Reading mutations in a minibinder against monooxygenase YcnE

The surface that the binder covered on monooxygenase YcnE, from Saezia sanguinis, consisted of an exposed strand edge, the loop following it and a neighbouring helical face. Hydrophobic side chains lay between strand and helices, with charged and polar groups around them.

Target sequence: MTNQIIIVAALSVKPECKQEVLQFLKGLIEKSREETGNIQYNLHQSTTDANKLTFIEIWESQKAVDTHGQTPHFKAFEAFIKDKVDALSIELMQKII

Starting minibinder, 63 residues: SPIRLTVRVTAVEPEDIDETFAFAYRVAARLYGEDGNATPEERESYEEVPRSLRRQKAELKAR

Co-folded model of the target and the binder:
Amino acid sequence: MTNQIIIVAALSVKPECKQEVLQFLKGLIEKSREETGNIQYNLHQSTTDANKLTFIEIWESQKAVDTHGQTPHFKAFEAFIKDKVDALSIELMQKII
Amino acid sequence: SPIRLTVRVTAVEPEDIDETFAFAYRVAARLYGEDGNATPEERESYEEVPRSLRRQKAELKAR
Repeated sequence: MTNQIIIVAALSVKPECKQEVLQFLKGLIEKSREETGNIQYNLHQSTTDANKLTFIEIWESQKAVDTHGQTPHFKAFEAFIKDKVDALSIELMQKII
Repeated sequence: SPIRLTVRVTAVEPEDIDETFAFAYRVAARLYGEDGNATPEERESYEEVPRSLRRQKAELKAR
């Protein structure tokens, strides 16, 4: 078994962009879940800030994460959010127990 | 204002360190690069992320 990678990615979305961001993210999620190494790719909304959206992702390996980062749908996401998101926070981790 | 990027790598096996940080550097480069002239605010954000990543990578390799 390779080392699974967990990614927590939080976006602080500009309020005026939230609806169009959500629509875009549906396509990103669909394509990301189709990637061979993806185990989980889910979007969550903060209970205290409706404009903070958080991905919780599980990947089979760092290689799978690298492949994901090079896909057209991930590159499109990066380009799309530049003027619609105030902050992006990414944490990568591995299960240790 | 430019997007503020923060990247943390909390726990990663030694054999994955280089690839994990390469992924992180690539995200930063695409989000901040390619427009030509960066504003002072963009330049500070762009420099802070790689600096943080270098520090984090060195710390993980020392363990």

The binder's first strand paired with the target's strand from D86 to L92 through backbone hydrogen bonds, while its first helix laid F23, V27, R30 and L31 against the helical face. Structures and outcomes alike were computed rather than measured, each effect coming from a comparison of modelled interfaces. Every design was made from, and compared with, the best one so far, called the template.

The first design changed A to D at position 11, and the predicted result was essentially no change in binding. This binder loop residue gave up a backbone hydrogen bond with target Q94 and rested against target I96 instead, perhaps an even trade. The starting design remained the template.

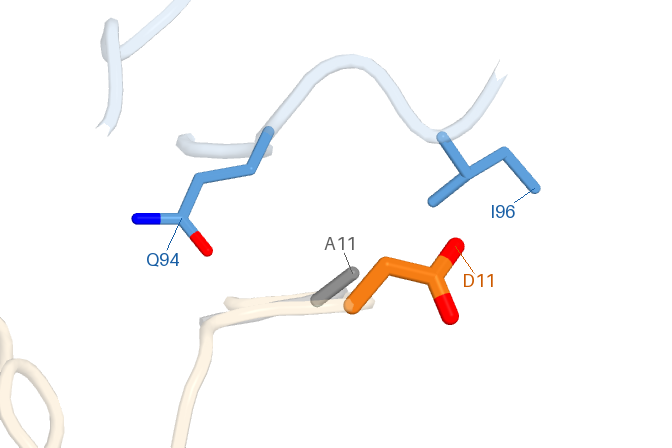
A to D at position 11, with the old side chain in gray, the new one in orange, and target Q94 and I96 in blue. Here and below, any dashes link polar atoms that lie close in one sampled model; a bond that most other predictions lack is treated as absent in the text.

With I to S at position 3, L to I at position 5 and L to M at position 31, predicted affinity fell sharply. Binder I3 had nestled against target I81, V85, A87 and L88, whereas serine hydrogen bonded to the nearby backbone. Binder I5 only grazed target L88, although M31 now reached it. Lost hydrophobic contact was a plausible cause, but no single mutation could be blamed, and none was kept.

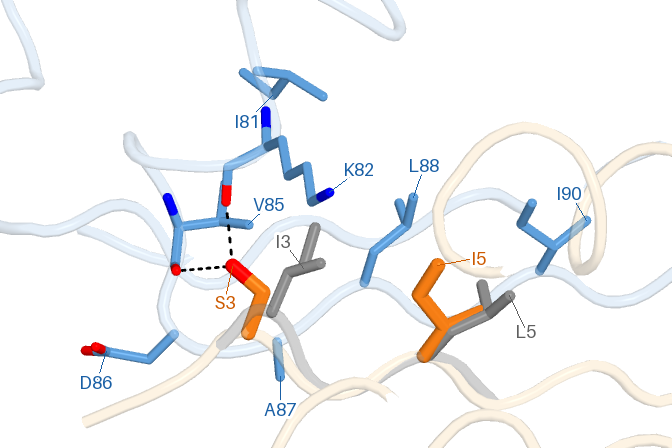
I to S at position 3 and L to I at position 5, beside target I81, V85, A87 and L88.

Changing E to A at position 19 left the binder's modelled hold about as it was. The glutamate had sat near the like charge of target D66, which alanine hardly reached. Relieving that apparent repulsion brought no clear benefit, so the template stood.

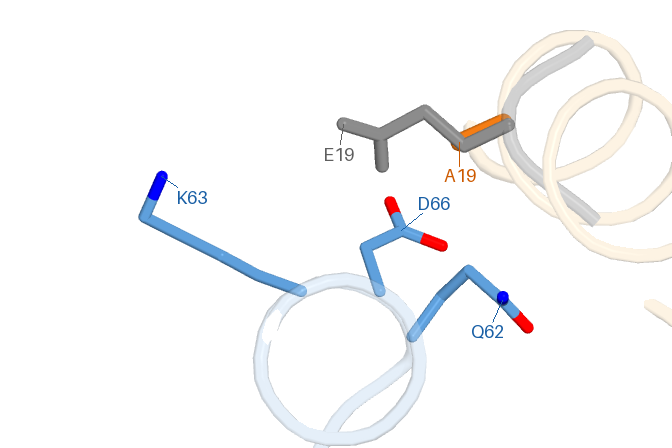
E to A at position 19, near target Q62, K63 and D66.

Given L to E at position 5, E to Q at position 15 and R to G at position 30, the design was expected to bind far less well than the template. It could not be placed reliably on the target, so its contacts were unknown. A charge facing target L88, or a flexible glycine in the binder's helix, might have been responsible. It was discarded.

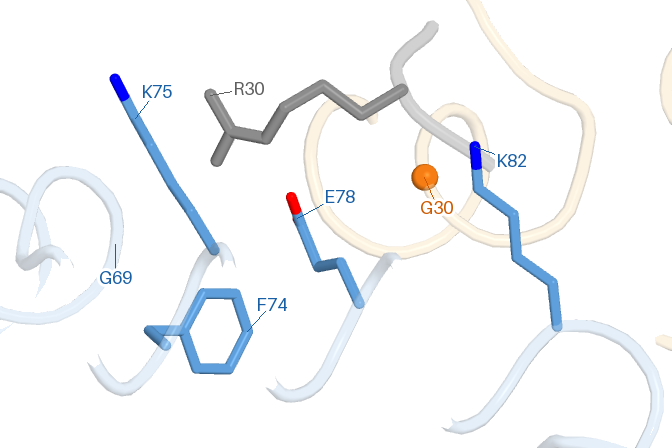
R to G at position 30, with target G69, F74, K75, E78 and K82.

After A to R at position 11, the computed grip neither tightened nor loosened appreciably, and the template stayed. Arginine kept the backbone bond with target Q94 and leaned on target I96. This loop site thus seemed to tolerate either charge.

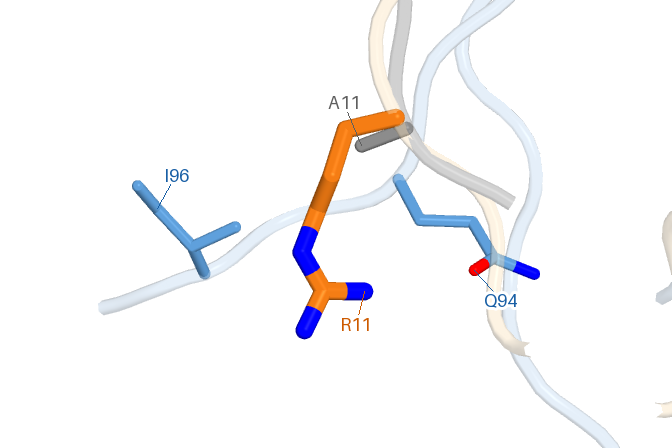
A to R at position 11, beside target Q94 and I96.

For R to W at position 30, the prediction was about the same binding. The binder's arginine had formed a salt bridge with target E78 and a hydrogen bond to the backbone of G69. Tryptophan instead lay against target V65, D66, G69 and F74, while binder E13 and E15 lost touch with target N3. Aromatic packing may have compensated for the polar contacts, but the mutation was not adopted.

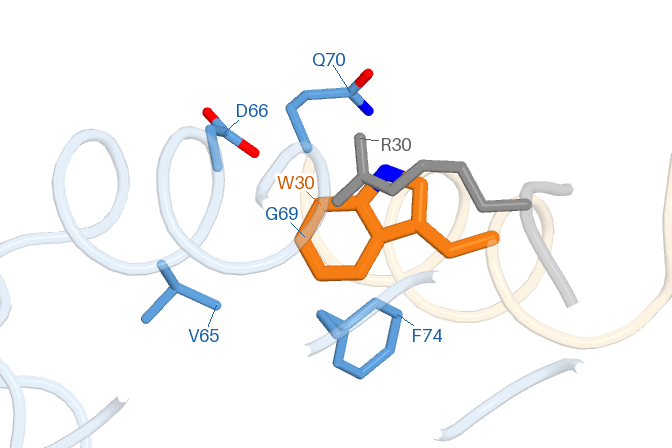
R to W at position 30, with the old binder laid onto the new pose, near target V65, D66, G69 and F74.

The next design combined V to I at position 7, A to D at position 11 and V to I at position 12, and predicted affinity went up. In the binder's strand, I7 settled onto target I90, which valine had only brushed. In the loop, D11 met target I96 and I12 added target M93. Because D11 alone had been neutral, the larger hydrophobic side chains were the likelier contributors, though neither was tested separately. This design became the template.

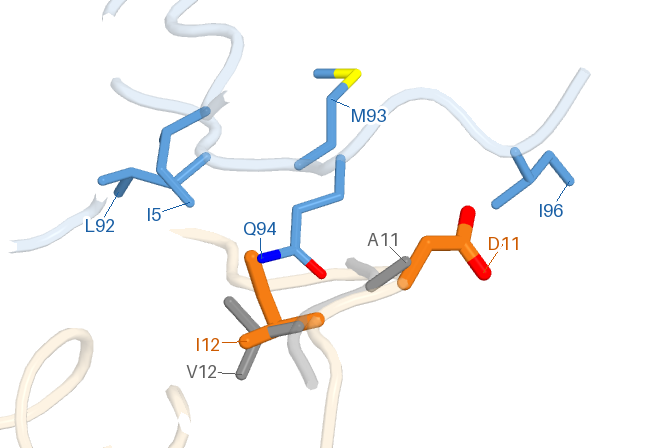
A to D at position 11 and V to I at position 12, with target M93, Q94 and I96.

Together, V to L at position 9, E to A at position 13 and K to V at position 57 made the modelled hold tighter. Binder L9 pressed against target L92, which valine had scarcely reached. Binder A13 gave up packing against target N3 and Q94 but retained its backbone bond to Q94, and position 57, in the second helix, had no lasting target contact in either form. Fuller packing along the strand again offered a possible explanation. All three mutations were carried forward.

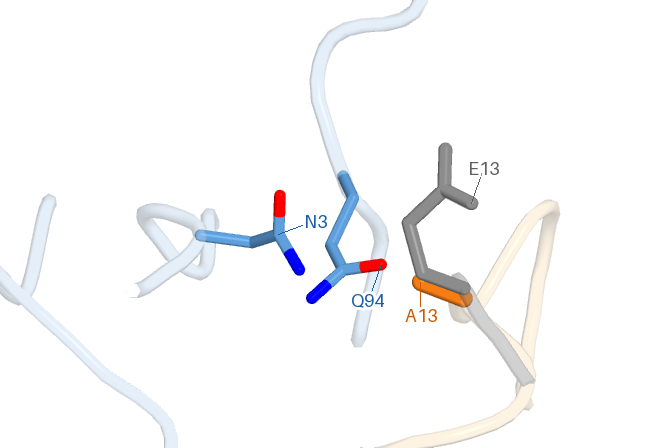
E to A at position 13, beside target N3 and Q94.

Given I to M at position 12, E to S at position 15 and E to R at position 19, binding was expected to fall far short of the template's. Binder M12 kept the loop's packing and R19 lay against target Q62 and D66, but S15 lost the hydrogen bond to target N3. Farther away, binder I3 and I7 slipped off target V85 and I90, suggesting a disturbance along the strand. The template was retained.

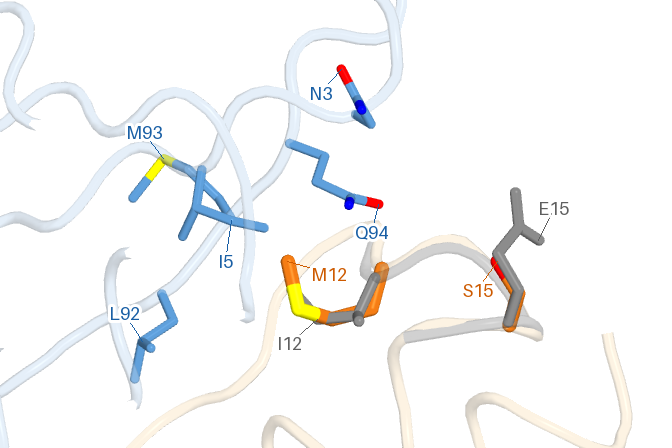
I to M at position 12 and E to S at position 15, with target N3, L92, M93 and Q94.

With D to H at position 11, I to H at position 12 and D to V at position 16, the computed grip loosened greatly. Both histidines maintained the loop's packing, but valine could not replace the hydrogen bonds from binder D16 to target N3 and Q94. Binder E15 also let go of target N3, and I7 of target I90. The broken polar network may have mattered most, and the design was dropped.

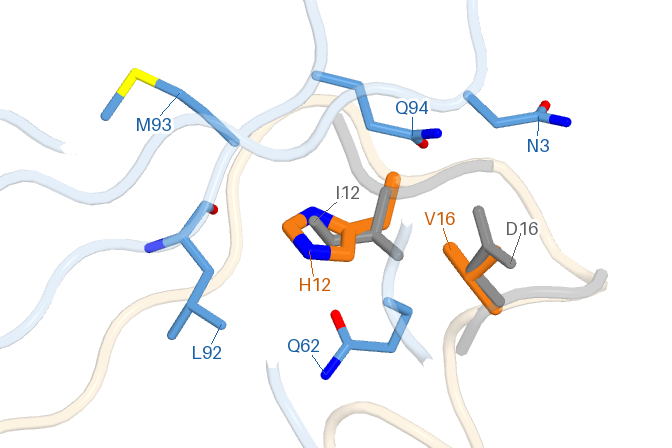
I to H at position 12 and D to V at position 16, near target N3, Q62, L92 and Q94.

For I to L at position 7, R to N at position 8 and D to L at position 11, the prediction was a large loss of binding. Binder L7 still met target I90, and N8 preserved the backbone pairing but not the template's salt bridge to target E91. Binder L11 made little contact with the target's loop. Asparagine and leucine suit strands less well than the residues they replaced, which may have contributed. None was kept.

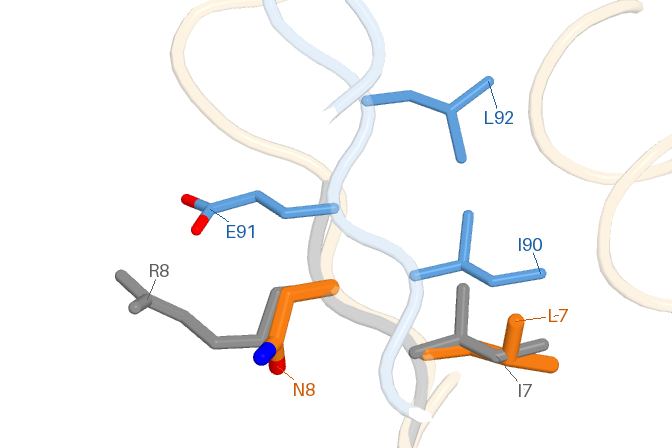
R to N at position 8 and I to L at position 7, opposite target I90, E91 and L92.

When E to A at position 19 was tried on the current template, predicted affinity stayed about level. The close approach to target D66 disappeared, as did the salt bridge from binder R8 to target E91. Removing this charge had now been neutral in two backgrounds, and glutamate stayed.

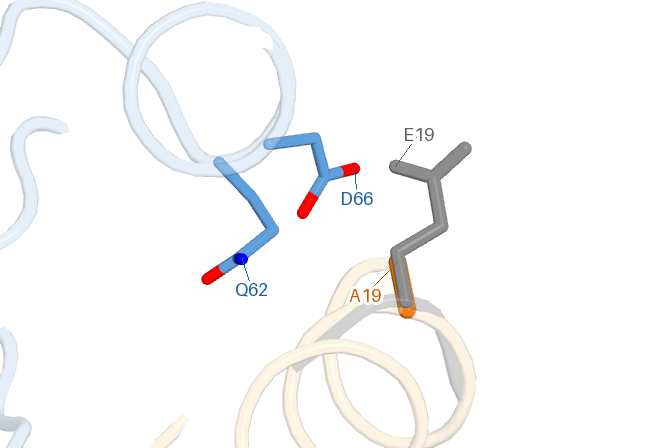
E to A at position 19, beside target Q62 and D66.

Changing R to K at position 4, R to K at position 8 and L to V at position 9 left the modelled hold looser. Both lysines preserved the strand pairing, but binder K8 formed no salt bridge with target E91, and V9 drew back from target L92. The result fitted a useful role for leucine without isolating it. The template was unchanged.

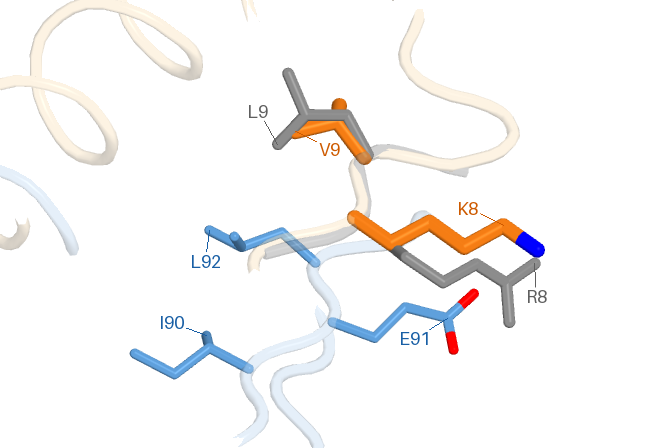
R to K at position 8 and L to V at position 9, opposite target I90, E91 and L92.

Given I to L at position 3, R to E at position 4 and F to L at position 23, the design was expected to bind much more weakly than the template. No dependable bound arrangement emerged, so new contacts could not explain this. Glutamate might have been repelled by target D86, and leucine might have covered target V65, G69 and L92 less fully than the aromatic ring had. The design was set aside.

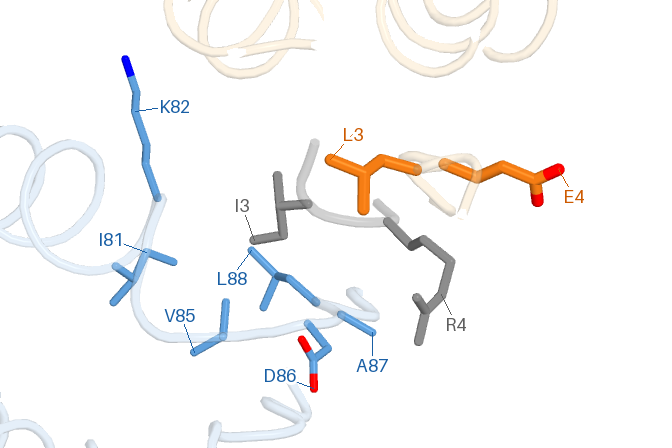
I to L at position 3 and R to E at position 4, laid onto the template's pose, near target I81, V85, D86 and L88.

After P to V at position 50, the computed grip tightened. Neither residue made steady contact with the target from this site in the binder's second helix. Elsewhere, binder R30 and L31 gained packing against target K75 and K82, respectively, while I3 lost target L88. Proline disrupts helical hydrogen bonding, so replacing it may have steadied the fold behind the interface. This design became the template.

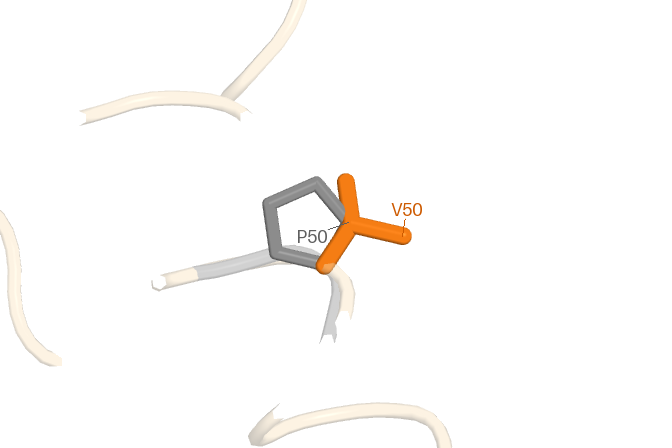
P to V at position 50, with no target residue close enough to be drawn.

For D to E at position 16, E to K at position 19 and R to K at position 30, the prediction was a steep loss of binding. Binder E16 lacked aspartate's hydrogen bonds to target N3 and Q94, and K19 hardly engaged target D66. Binder K30 lost both the bond to target G69 and the salt bridge with E78. Conserving charge at positions 16 and 30 apparently did not conserve the geometry, and the template stood.

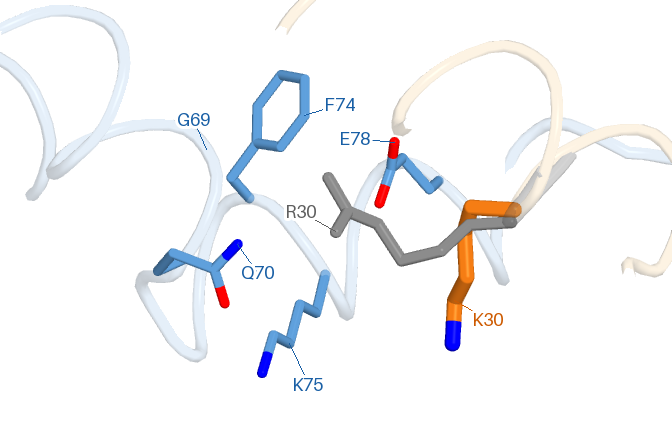
R to K at position 30, with target G69, F74, K75 and E78.

With D to E at position 11, E to K at position 19 and F to P at position 23, predicted affinity dropped far below the template's. Binder E11 still touched target I96, and K19 met target Q62. Proline contacted target D66 in place of V65, G69 and L92, and probably distorted the binder's helix too. A new salt bridge from binder R26 to target D66 did not rescue the design, which was rejected.

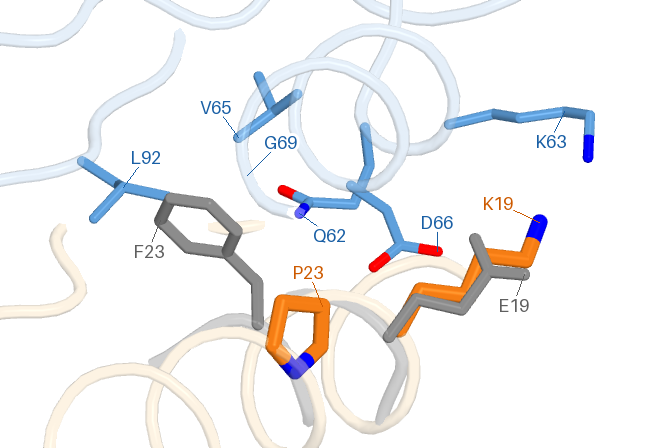
F to P at position 23 and E to K at position 19, near target Q62, V65, D66, G69 and L92.

The best design overall was the template that introduced V50, which also carried I7, L9, D11, I12, A13 and V57. It was predicted to bind far better than the starting design, and its interface was modelled with confidence.

Final sequence: SPIRLTIRLTDIAPEDIDETFAFAYRVAARLYGEDGNATPEERESYEEVVRSLRRQVAELKAR

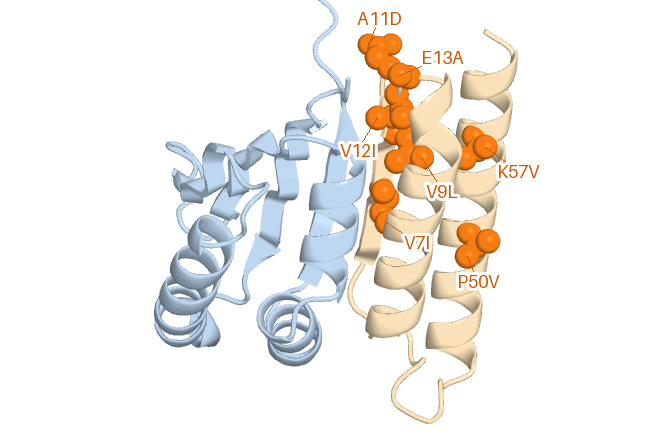
The whole final complex, with the target in pale blue, the binder in pale orange and the side chains that differ from the start as orange spheres.

The predictions favored a binder whose positions 4, 6, 8 and 10 paired through the backbone with the target's strand, supported by hydrophobic side chains large enough to reach across. These were binder I3 near target I81 and V85, L5 on L88, I7 on I90, L9 on L92 and I12 on M93. In the binder's first helix, the favored designs kept E15 and D16 as hydrogen bonding partners for target N3, an aromatic F23 over target V65 and L92, and hydrophobic V27 and L31. Position 30 accepted arginine or tryptophan, position 11 tolerated either charge, and position 19 gained nothing from alanine. Away from the interface, valine was preferred to proline at position 50.

The changes to avoid, inferred mostly from combined mutations, were polar residues at positions 3 and 5, replacements for R8, D16 or F23, a positive charge at position 19, and proline or glycine in the helix that faced the target.